# A nanobody against a fungal NAD(P)-binding domain protein

An arginine set in a loop, between a glycine and a glutamate, is the most distinctive residue of this site, offering both a positive charge and a long stem for packing. The target is an NAD(P)-binding domain-containing protein from Xylariales, and the binder is a 125-residue nanobody.

Target sequence: MSSANTKKTIAFLGASGGVGLAALSRALAAGHTCIALCRTPSKLTDRFPAAKHPNLTVIQGNAHDASAVARCLLGRERPADTVVSSIGGAFQFSRMTIDDPQVCQKGMAALLEAIAKLRREYYDDGGLTEAQRWRPRIVVVSTCGISKAGRDFPLATLPIYKFMLKVPHVDKVEMERLLVGGAGEKEAYGYTYSIVRPSLLNDDAQPERRIRVGVDDKPPVGYAISRDDTGRWIFENLLDRESKDGYENKIVTITW

Starting design: QVQLVESGGGSVQAGGSLRLSCAASGTTSRIKVLGWFRQAPGKEREGVAALNPKLDDTYYADSVKGRFTVSLDNAKNTVYLQMNSLKPEDTALYYCAAILRPIGPTLRPELYDYWGQGTQVTVSA

Predicted starting complex, target first:
């Protein structure tokens, strides 16, 4: 038994419910160090009491505040290896439609600003080689229905995508553009990413059901996937593995 | 190399206040976290307060929260511990400490790289 899964330090944005919560709960159970940014910490501390979850730190703050995000990324023992951003999941989707049509792009802008600030202020002072510099992986929950490589949703669901999801999808397109555009210009420079595009999210977990996966321009077409199954997939494939998983700097579409 | 020198200790009656100072010298631009620790006679060293000044992020032990405040004067490279509403159980040798690695404020003494010599605080009943 010379090798076990390396325990990571994982930061979570938007993990008080939905996909993010499903990934967080599994990362905690696996013994990873988890730091969650939460506007209302009791939403997480009530669910994960400190006495039973010494590997969870909850930081109060708004995910649109780059300073709060930076505090989350630093952690209490070492900086986060991976940050999971699930701002604007399906529950957040309804709030985006109603409250803030730019919630996802604002969250991504704050995250990228926080990473740049930390790298400039802590890592760029000349004390470290490029191999020693902190370069986190950003795992972001996006959506299907925005692919340029062809239709990635069933035709029967066109009214949902056209009439209900238009505003959230514009926001997700801009969120992805910010993430990929920063990486594309200086892409291996400050971070890596994995964009996860689930189909329509529901709450009917089906752990025995296969999750179909497509990378970049080969998205599978499916009707739905649960928030729990999406979070489990993220945990198993992007969080609880070594960084060489084949999804670095990729767009990954998942569905049942 | 970082050197830390505490000052401001002394004797005070219960309910009183003191302000401790910790002057940092050497490669102070590399300091990421500054912390205050204390050790009462016969007890283990315990964390009191910590600050990550670049992020204006602080962390306090539950026993001192609301009574103690940590702050930094960047121009003087000096961290302060303002101690209000002092109690006899606050009597201890108080240490300043620093971390040069990029992490958030922590009260775990084993993570600190550099330590001062300490300053005595005595609170009379």
């Amino acid at each position: 038994m010379s090798s076990a899964n390396t325990k990571k330090t994982i930061a979570f944005l938007g993990a008080s419910g939905g996909v993010g919560l499903a990934a967080l709960s599994r990362a905690l159970a696996a013994g990873h160090t988890c730091i969650a940014l939460c506007r209302t910490p009791s939403k997480l501390t009530d669910r994960f009491p400190a006495a039973k979850h010494p590997n969870l730190t909850v930081i109060q703050g708004n995910a649109h505040d780059a300073s709060a995000v930076a505090r989350c990324l630093l952690g209490r023992e070492r900086p986060a290896d991976t940050v999971v951003s699930s701002i604007g999941g399906a529950f957040q989707f309804s709030r985006m439609t109603i409250d803030d049509p730019q919630v996802c792009q604002k969250g991504m802008a704050a995250l990228l600003e926080a990473i740049a600030k930390l790298r400039r202020e802590y890592y760029d002072d000349g004390g470290l080689t490029e191999a020693q510099r902190w370069r986190p992986r950003i795992v972001v929950v996006s959506t299907c229905g925005i692919s340029k490589a062809g239709r990635d949703f069933p035709l029967a669901t066109l009214p949902i995508y056209k009439f209900m999801l238009k505003v959230p999808h514009v926001d997700k397109v801009e969120m992805e553009r910010l993430l990929v555009g920063g990486a594309g210009e200086k892409e291996a420079y400050g971070y890596t990413y994995s964009i996860v595009r689930p189909s329509l999210l529901n709450d009917d977990a089906q752990p025995e059901r296969r999750i179909r996966v497509g990378v970049d321009d080969k998205p599978p077409v499916g009707y739905a996937i649960s928030r729990d199954d999406t979070g489990r997939w993220i945990f198993e494939n992007l969080l609880d593995r070594e960084s060489k998983d084949g999804y670095e700097n990729k767009i990954v579409t998942i569905t049942w | 190399q970082v050197q830390l020198v505490e000052s401001g200790g002394g004797s005070v009656q219960a309910g009183g206040s003191l302000r401790l100072s910790c002057a940092a010298s050497g490669t102070t631009s590399r300091i990421k976290v500054l912390g205050w620790f204390r050790q009462a006679p016969g007890k283990e060293r315990e964390g009191v307060a910590a600050l990550n000044p670049k992020l204006d992020d602080t962390y306090y032990a539950d026993s001192v929260k609301g009574r103690f405040t940590v702050s930094l004067d960047n121009a003087k490279n000096t961290v302060y511990l303002q101690m209000n509403s002092l109690k006899p159980e606050d009597t201890a040798l108080y240490y300043c400490a620093a971390i040069l690695r990029p992490i958030g404020p922590t009260l775990r003494p084993e993570l600190y790289d550099y330590w001062g010599q300490g300053t005595q605080v005595t609170v009379s009943a």

All structures, and all judgments of stronger, weaker or unchanged binding, are computed rather than measured. Numbering runs sequentially along each chain, without an antibody scheme.

Initially, the binder's CDR2 lies against target A70, R71, L74, R76 and Y122, while CDR3 follows the target loop from G75 to E77 and reaches Y122 and Y123. CDR1 also touches target Y122. Each variant is built on the incumbent, the best design so far.

## 1. Positions 102 and 104

Following P to A at position 102 and G to A at position 104, the complex is predicted to be far less stable. In the incumbent's CDR3, P102 rests on target Y122 and Y123, and G104 forms a backbone hydrogen bond with target G75. The variant cannot be placed reliably and is dropped. Position 104 may need glycine's flexibility, although neither substitution is tested alone.

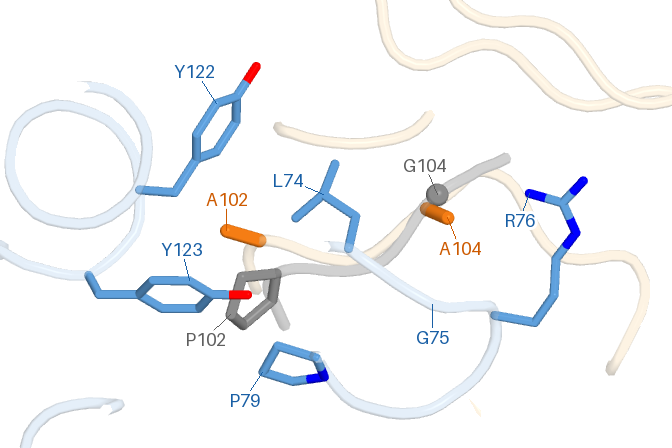
P to A at position 102 and G to A at position 104, with old side chains gray, new ones orange, and target residues, including G75, Y122 and Y123, blue. Dashes in these pictures mark polar contacts in a single prediction; the description keeps to bonds found in a majority of the models.

## 2. Positions 30 and 105

The variant with R to W at position 30 and P to W at position 105 gives a large loss of predicted affinity. Binder R30 only grazes target D125, whereas P105 lies against target R76 and hydrogen-bonds to it through the binder's backbone. No dependable complex emerges, and the starting design stays. A bulky indole at 105 could crowd the target loop, though W30 may share the blame.

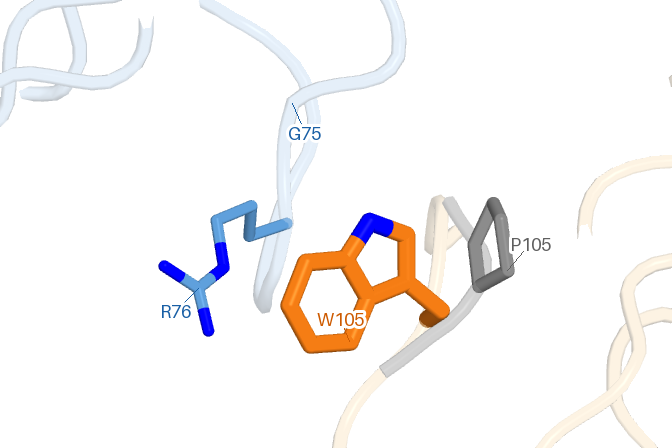
P to W at position 105, beside target G75 and R76.

## 3. Positions 102 and 103

With P to L at position 102 and I to T at position 103, the variant seems, in the model, to bind more strongly than the incumbent. Where proline met target Y122 and Y123, leucine reaches L74, P79, L118 and Y122, a hydrophobic cluster suited to its branched side chain. Binder position 103 trades packing against target E77 for a hydrogen bond to its backbone.

Binder L111 also settles against E77, while G104 loses its bond to target G75. Fuller hydrophobic burial plausibly explains the gain, and both substitutions are carried forward.

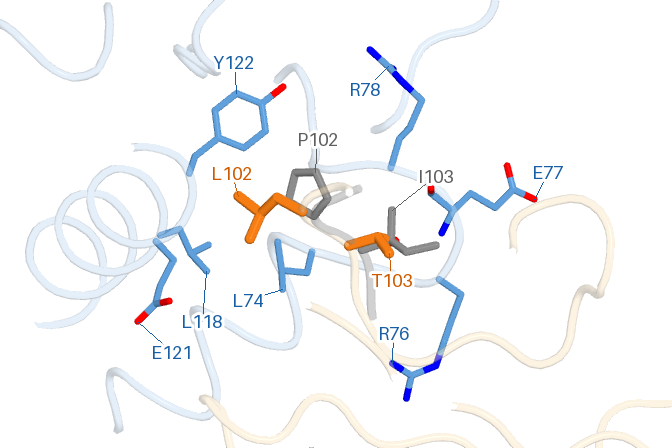
P to L at position 102 and I to T at position 103, among target L74, E77, L118 and Y122.

## 4. Positions 55 and 104

The binder bearing L to S at position 55 and G to P at position 104 is predicted to underperform the incumbent by a wide margin. Binder L55 contacts target A70, R71, L74, K117 and L118, while G104 skims L74 and G75. The variant has no trustworthy placement and is discarded. Serine gives up nonpolar surface, and proline restricts the backbone and removes its amide hydrogen; either could be responsible.

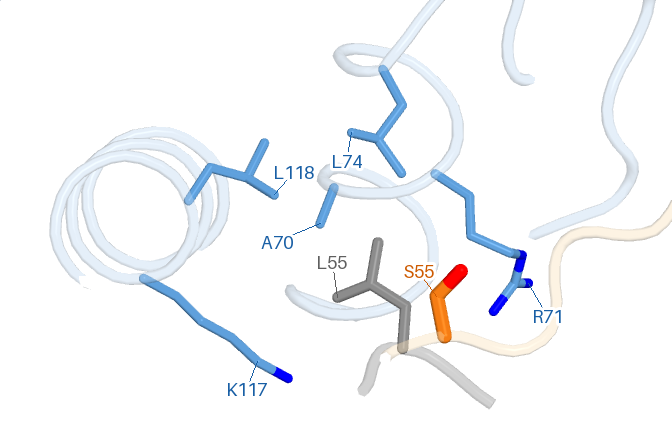
L to S at position 55, facing target A70, R71, L74, K117 and L118.

## 5. Positions 57 and 59

Per the model, D to P at position 57 with Y to R at position 59 probably impairs recognition severely. Binder D57 lies against target R71 and forms a salt bridge with R76, which binder Y59 also touches. The variant's contacts cannot be established, but removing an acid and adding a base beside these arginines would be expected to cause repulsion. The incumbent stands.

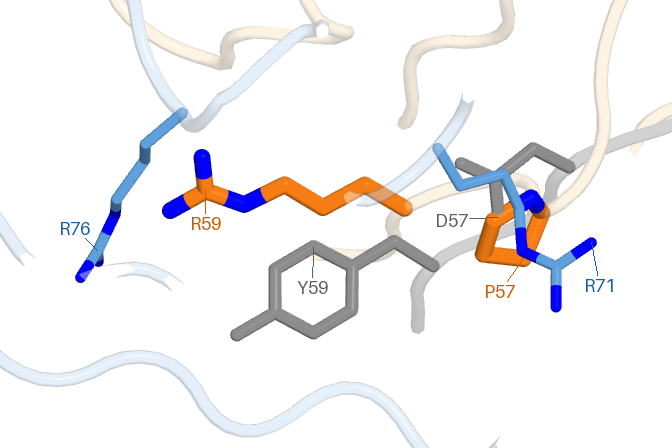
D to P at position 57 and Y to R at position 59, near target R71 and R76.

## 6. Positions 55 and 103

Relative to the incumbent, the variant with L to A at position 55 and T to A at position 103 probably binds better, as modelled. Binder A55 exchanges leucine's broad packing for a hydrogen bond from its backbone to target R71. Binder A103 loses threonine's bond to target E77 and only brushes L74 and P79. These sparser contacts do not readily explain the gain. Both alanines are carried forward.

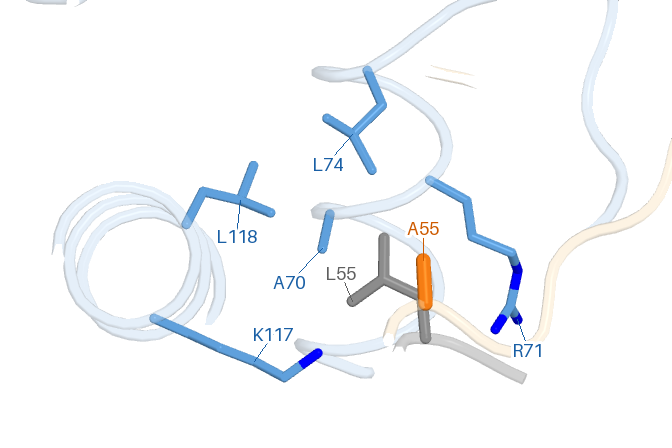
L to A at position 55, facing target A70, R71, L74, K117 and L118.

## 7. Positions 32 and 106

Following K to V at position 32 and T to D at position 106, the computed complex is much less stable. Binder K32 and T106 hydrogen-bond to the backbones of target E121 and R76, respectively. Neither a valine side chain nor a charged aspartate can donate such a bond, which may be why no convincing arrangement is found. Neither substitution is kept.

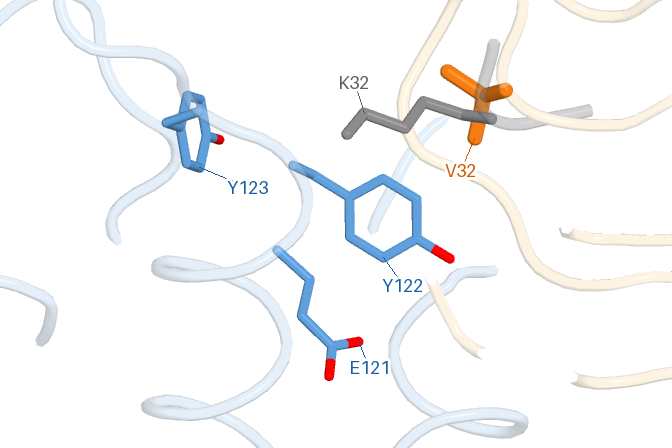
K to V at position 32, near target E121, Y122 and Y123.

## 8. Positions 55 and 106

The variant with A to V at position 55 and T to S at position 106 gives a gain in predicted affinity. Binder V55 keeps the backbone bond to target R71 and adds packing against R71 and L74. S106 preserves the hydroxyl and the bond to target R76's backbone, while nearby G104 gains a backbone-to-backbone bond with target E77.

Valine may restore useful nonpolar contact, and serine may let CDR3 settle more closely. The pair enters the incumbent together.

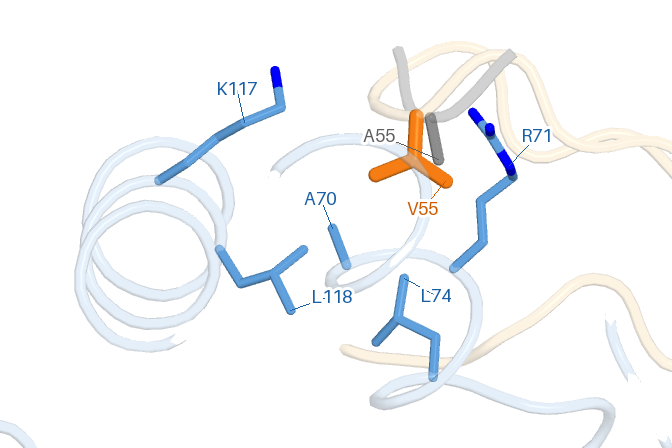
A to V at position 55, facing target A70, R71, L74, K117 and L118.

## 9. Positions 32 and 105

With K to V at position 32 and P to W at position 105, the variant seems, by prediction, to bind far less strongly than the incumbent. Binder K32 now lightly touches target E121, as P105 does G75 and R76, so lost contacts hardly explain why the variant cannot be positioned. Proline may help shape CDR3, but each substitution has failed only alongside another. Both are rejected.

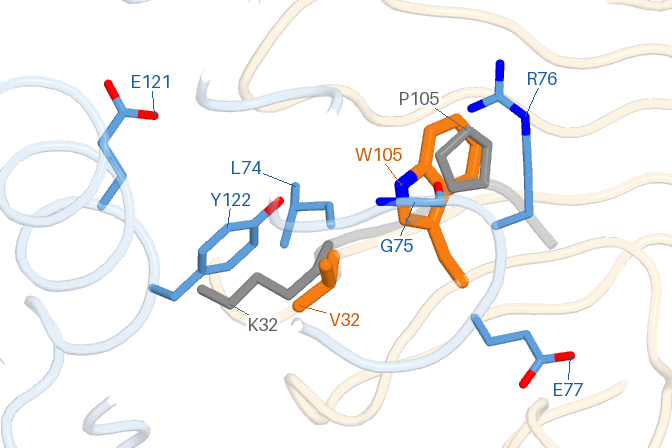
P to W at position 105 and K to V at position 32, overlaid on the earlier design's pose near target G75, R76, E121 and Y122.

## 10. Positions 56 and 100

The binder bearing D to P at position 56 and L to F at position 100 is predicted to perform like the incumbent. Either residue at 56 merely grazes target R71, and neither residue at 100 holds a lasting contact. Binder V55 shifts its backbone bond from target R71 to K117 and loses its packing against L74. The substituted positions appear peripheral, and the incumbent is retained.

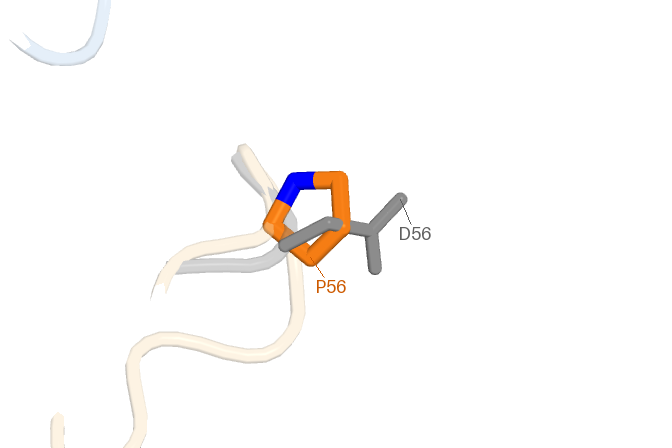
D to P at position 56, with no target residue close enough to be drawn.

## 11. Positions 56 and 108

Per the model, D to P at position 56 with R to D at position 108 probably leaves recognition intact. Binder R108 lies against target E77 and forms a salt bridge with it, whereas D108 makes no persistent contact. P56 still skims target R71, and V55 shifts as in the previous variant. The bridge appears dispensable, perhaps because water competes well for these charges. Neither substitution is adopted.

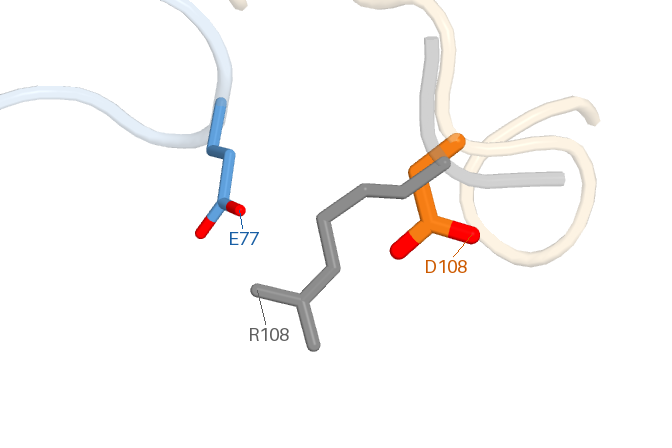
R to D at position 108, beside target E77.

## 12. Positions 57 and 103

Relative to the incumbent, the variant with D to W at position 57 and A to M at position 103 is expected to bind far worse. Binder W57 spreads over target I59, R71, G75 and R76 but forfeits the salt bridge to R76. M103 leans on target E77, which alanine scarcely reached. Binder G104 switches its backbone bond from target E77 to G75, and S106 loses its bond to R76.

The added packing apparently cannot repay the lost charge pairing and altered loop contacts, though either substitution could contribute. Both are dropped.

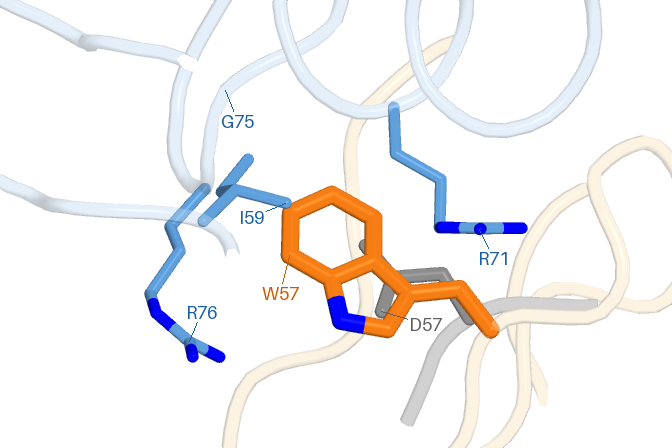
D to W at position 57, among target I59, R71, G75 and R76.

## 13. Positions 32 and 56

Following K to Y at position 32 and D to P at position 56, the modelled complex is about equally stable. Binder Y32 rests against target Y122, where lysine only brushed E121. P56 stays marginal, and binder V55 again loses its bond to target R71 and its packing against L74. These changes may offset each other or simply be small. The incumbent stays.

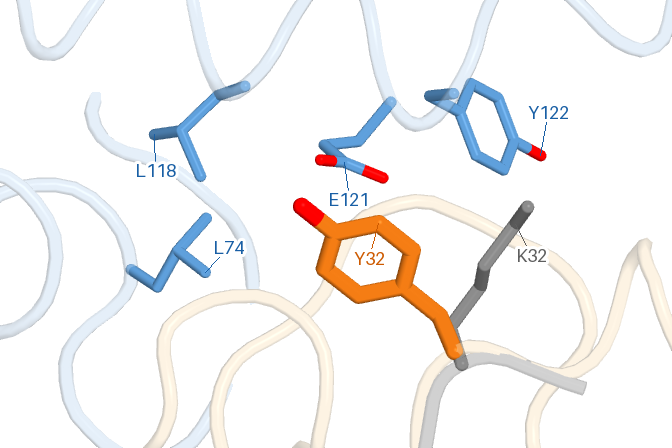
K to Y at position 32, near target L74, L118, E121 and Y122.

## 14. Positions 32 and 100

The variant with K to Y at position 32 and L to F at position 100 gives parity in predicted affinity. Replacing lysine's light touch, binder Y32 hydrogen-bonds to the backbones of target E121, Y122 and Y123 and lies against E121 and Y122. F100 remains disengaged. The contacts do not explain why this richer interface brings no gain, and the variant is set aside.

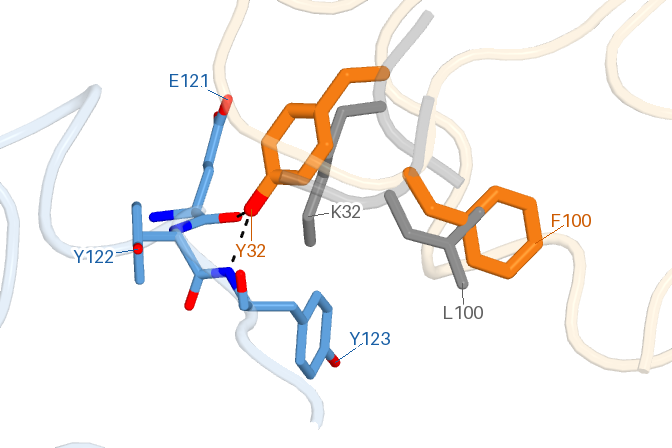
K to Y at position 32 and L to F at position 100, with target E121, Y122 and Y123.

## 15. Positions 32 and 108

With K to Y at position 32 and R to D at position 108, the variant seems, as computed, to bind about as strongly as the incumbent. Binder Y32 bonds to the backbone of target E121 and contacts E121 and Y122, while G104 gains a backbone bond with target L74. D108 gives up the salt bridge to target E77, again without evident net cost. The incumbent is unchanged.

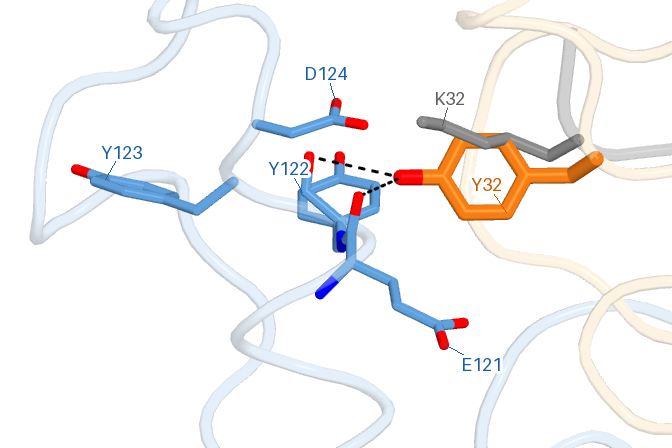
K to Y at position 32, near target E121, Y122, Y123 and D124.

## What the target wants from a binder

The best design is variant 8, predicted to bind far better than the start. Its net substitutions are L to V at position 55, P to L at position 102, I to A at position 103 and T to S at position 106.

Final design: QVQLVESGGGSVQAGGSLRLSCAASGTTSRIKVLGWFRQAPGKEREGVAALNPKVDDTYYADSVKGRFTVSLDNAKNTVYLQMNSLKPEDTALYYCAAILRLAGPSLRPELYDYWGQGTQVTVSA

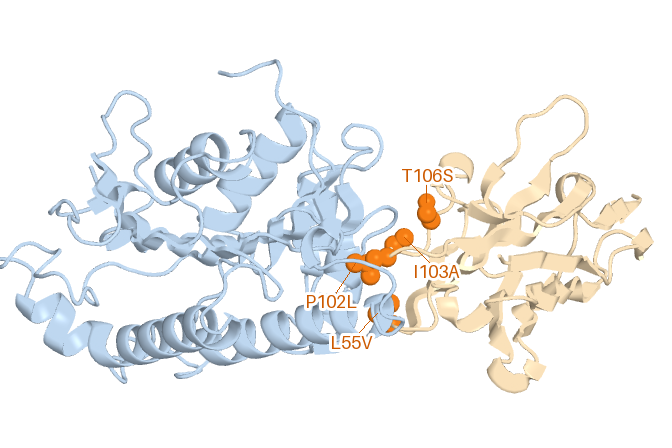
The final complex, with the target pale blue, the binder pale orange and side chains that differ from the start as orange spheres.

Because substitutions come in pairs, individual preferences are inferences. The predictions favor a hydrophobic anchor at binder position 102, where leucine meets target L74, P79, L118, Y122 and W134, and a compact nonpolar residue at 55, against target R71 and L74. They favor keeping binder D57 and Y59, an acid and an aromatic ring, beside target R76. Along the target loop, they favor a small residue at binder position 103, glycine at 104, proline at 105 and a small hydroxyl side chain at 106.

Binder positions 56, 100 and 108 appear tolerant, and tyrosine at 32 adds contacts without predicted benefit. The predictions disfavor variants that remove the acid at 57 or the glycine at 104, or that carry valine at 32, tryptophan at 105 or aspartate at 106.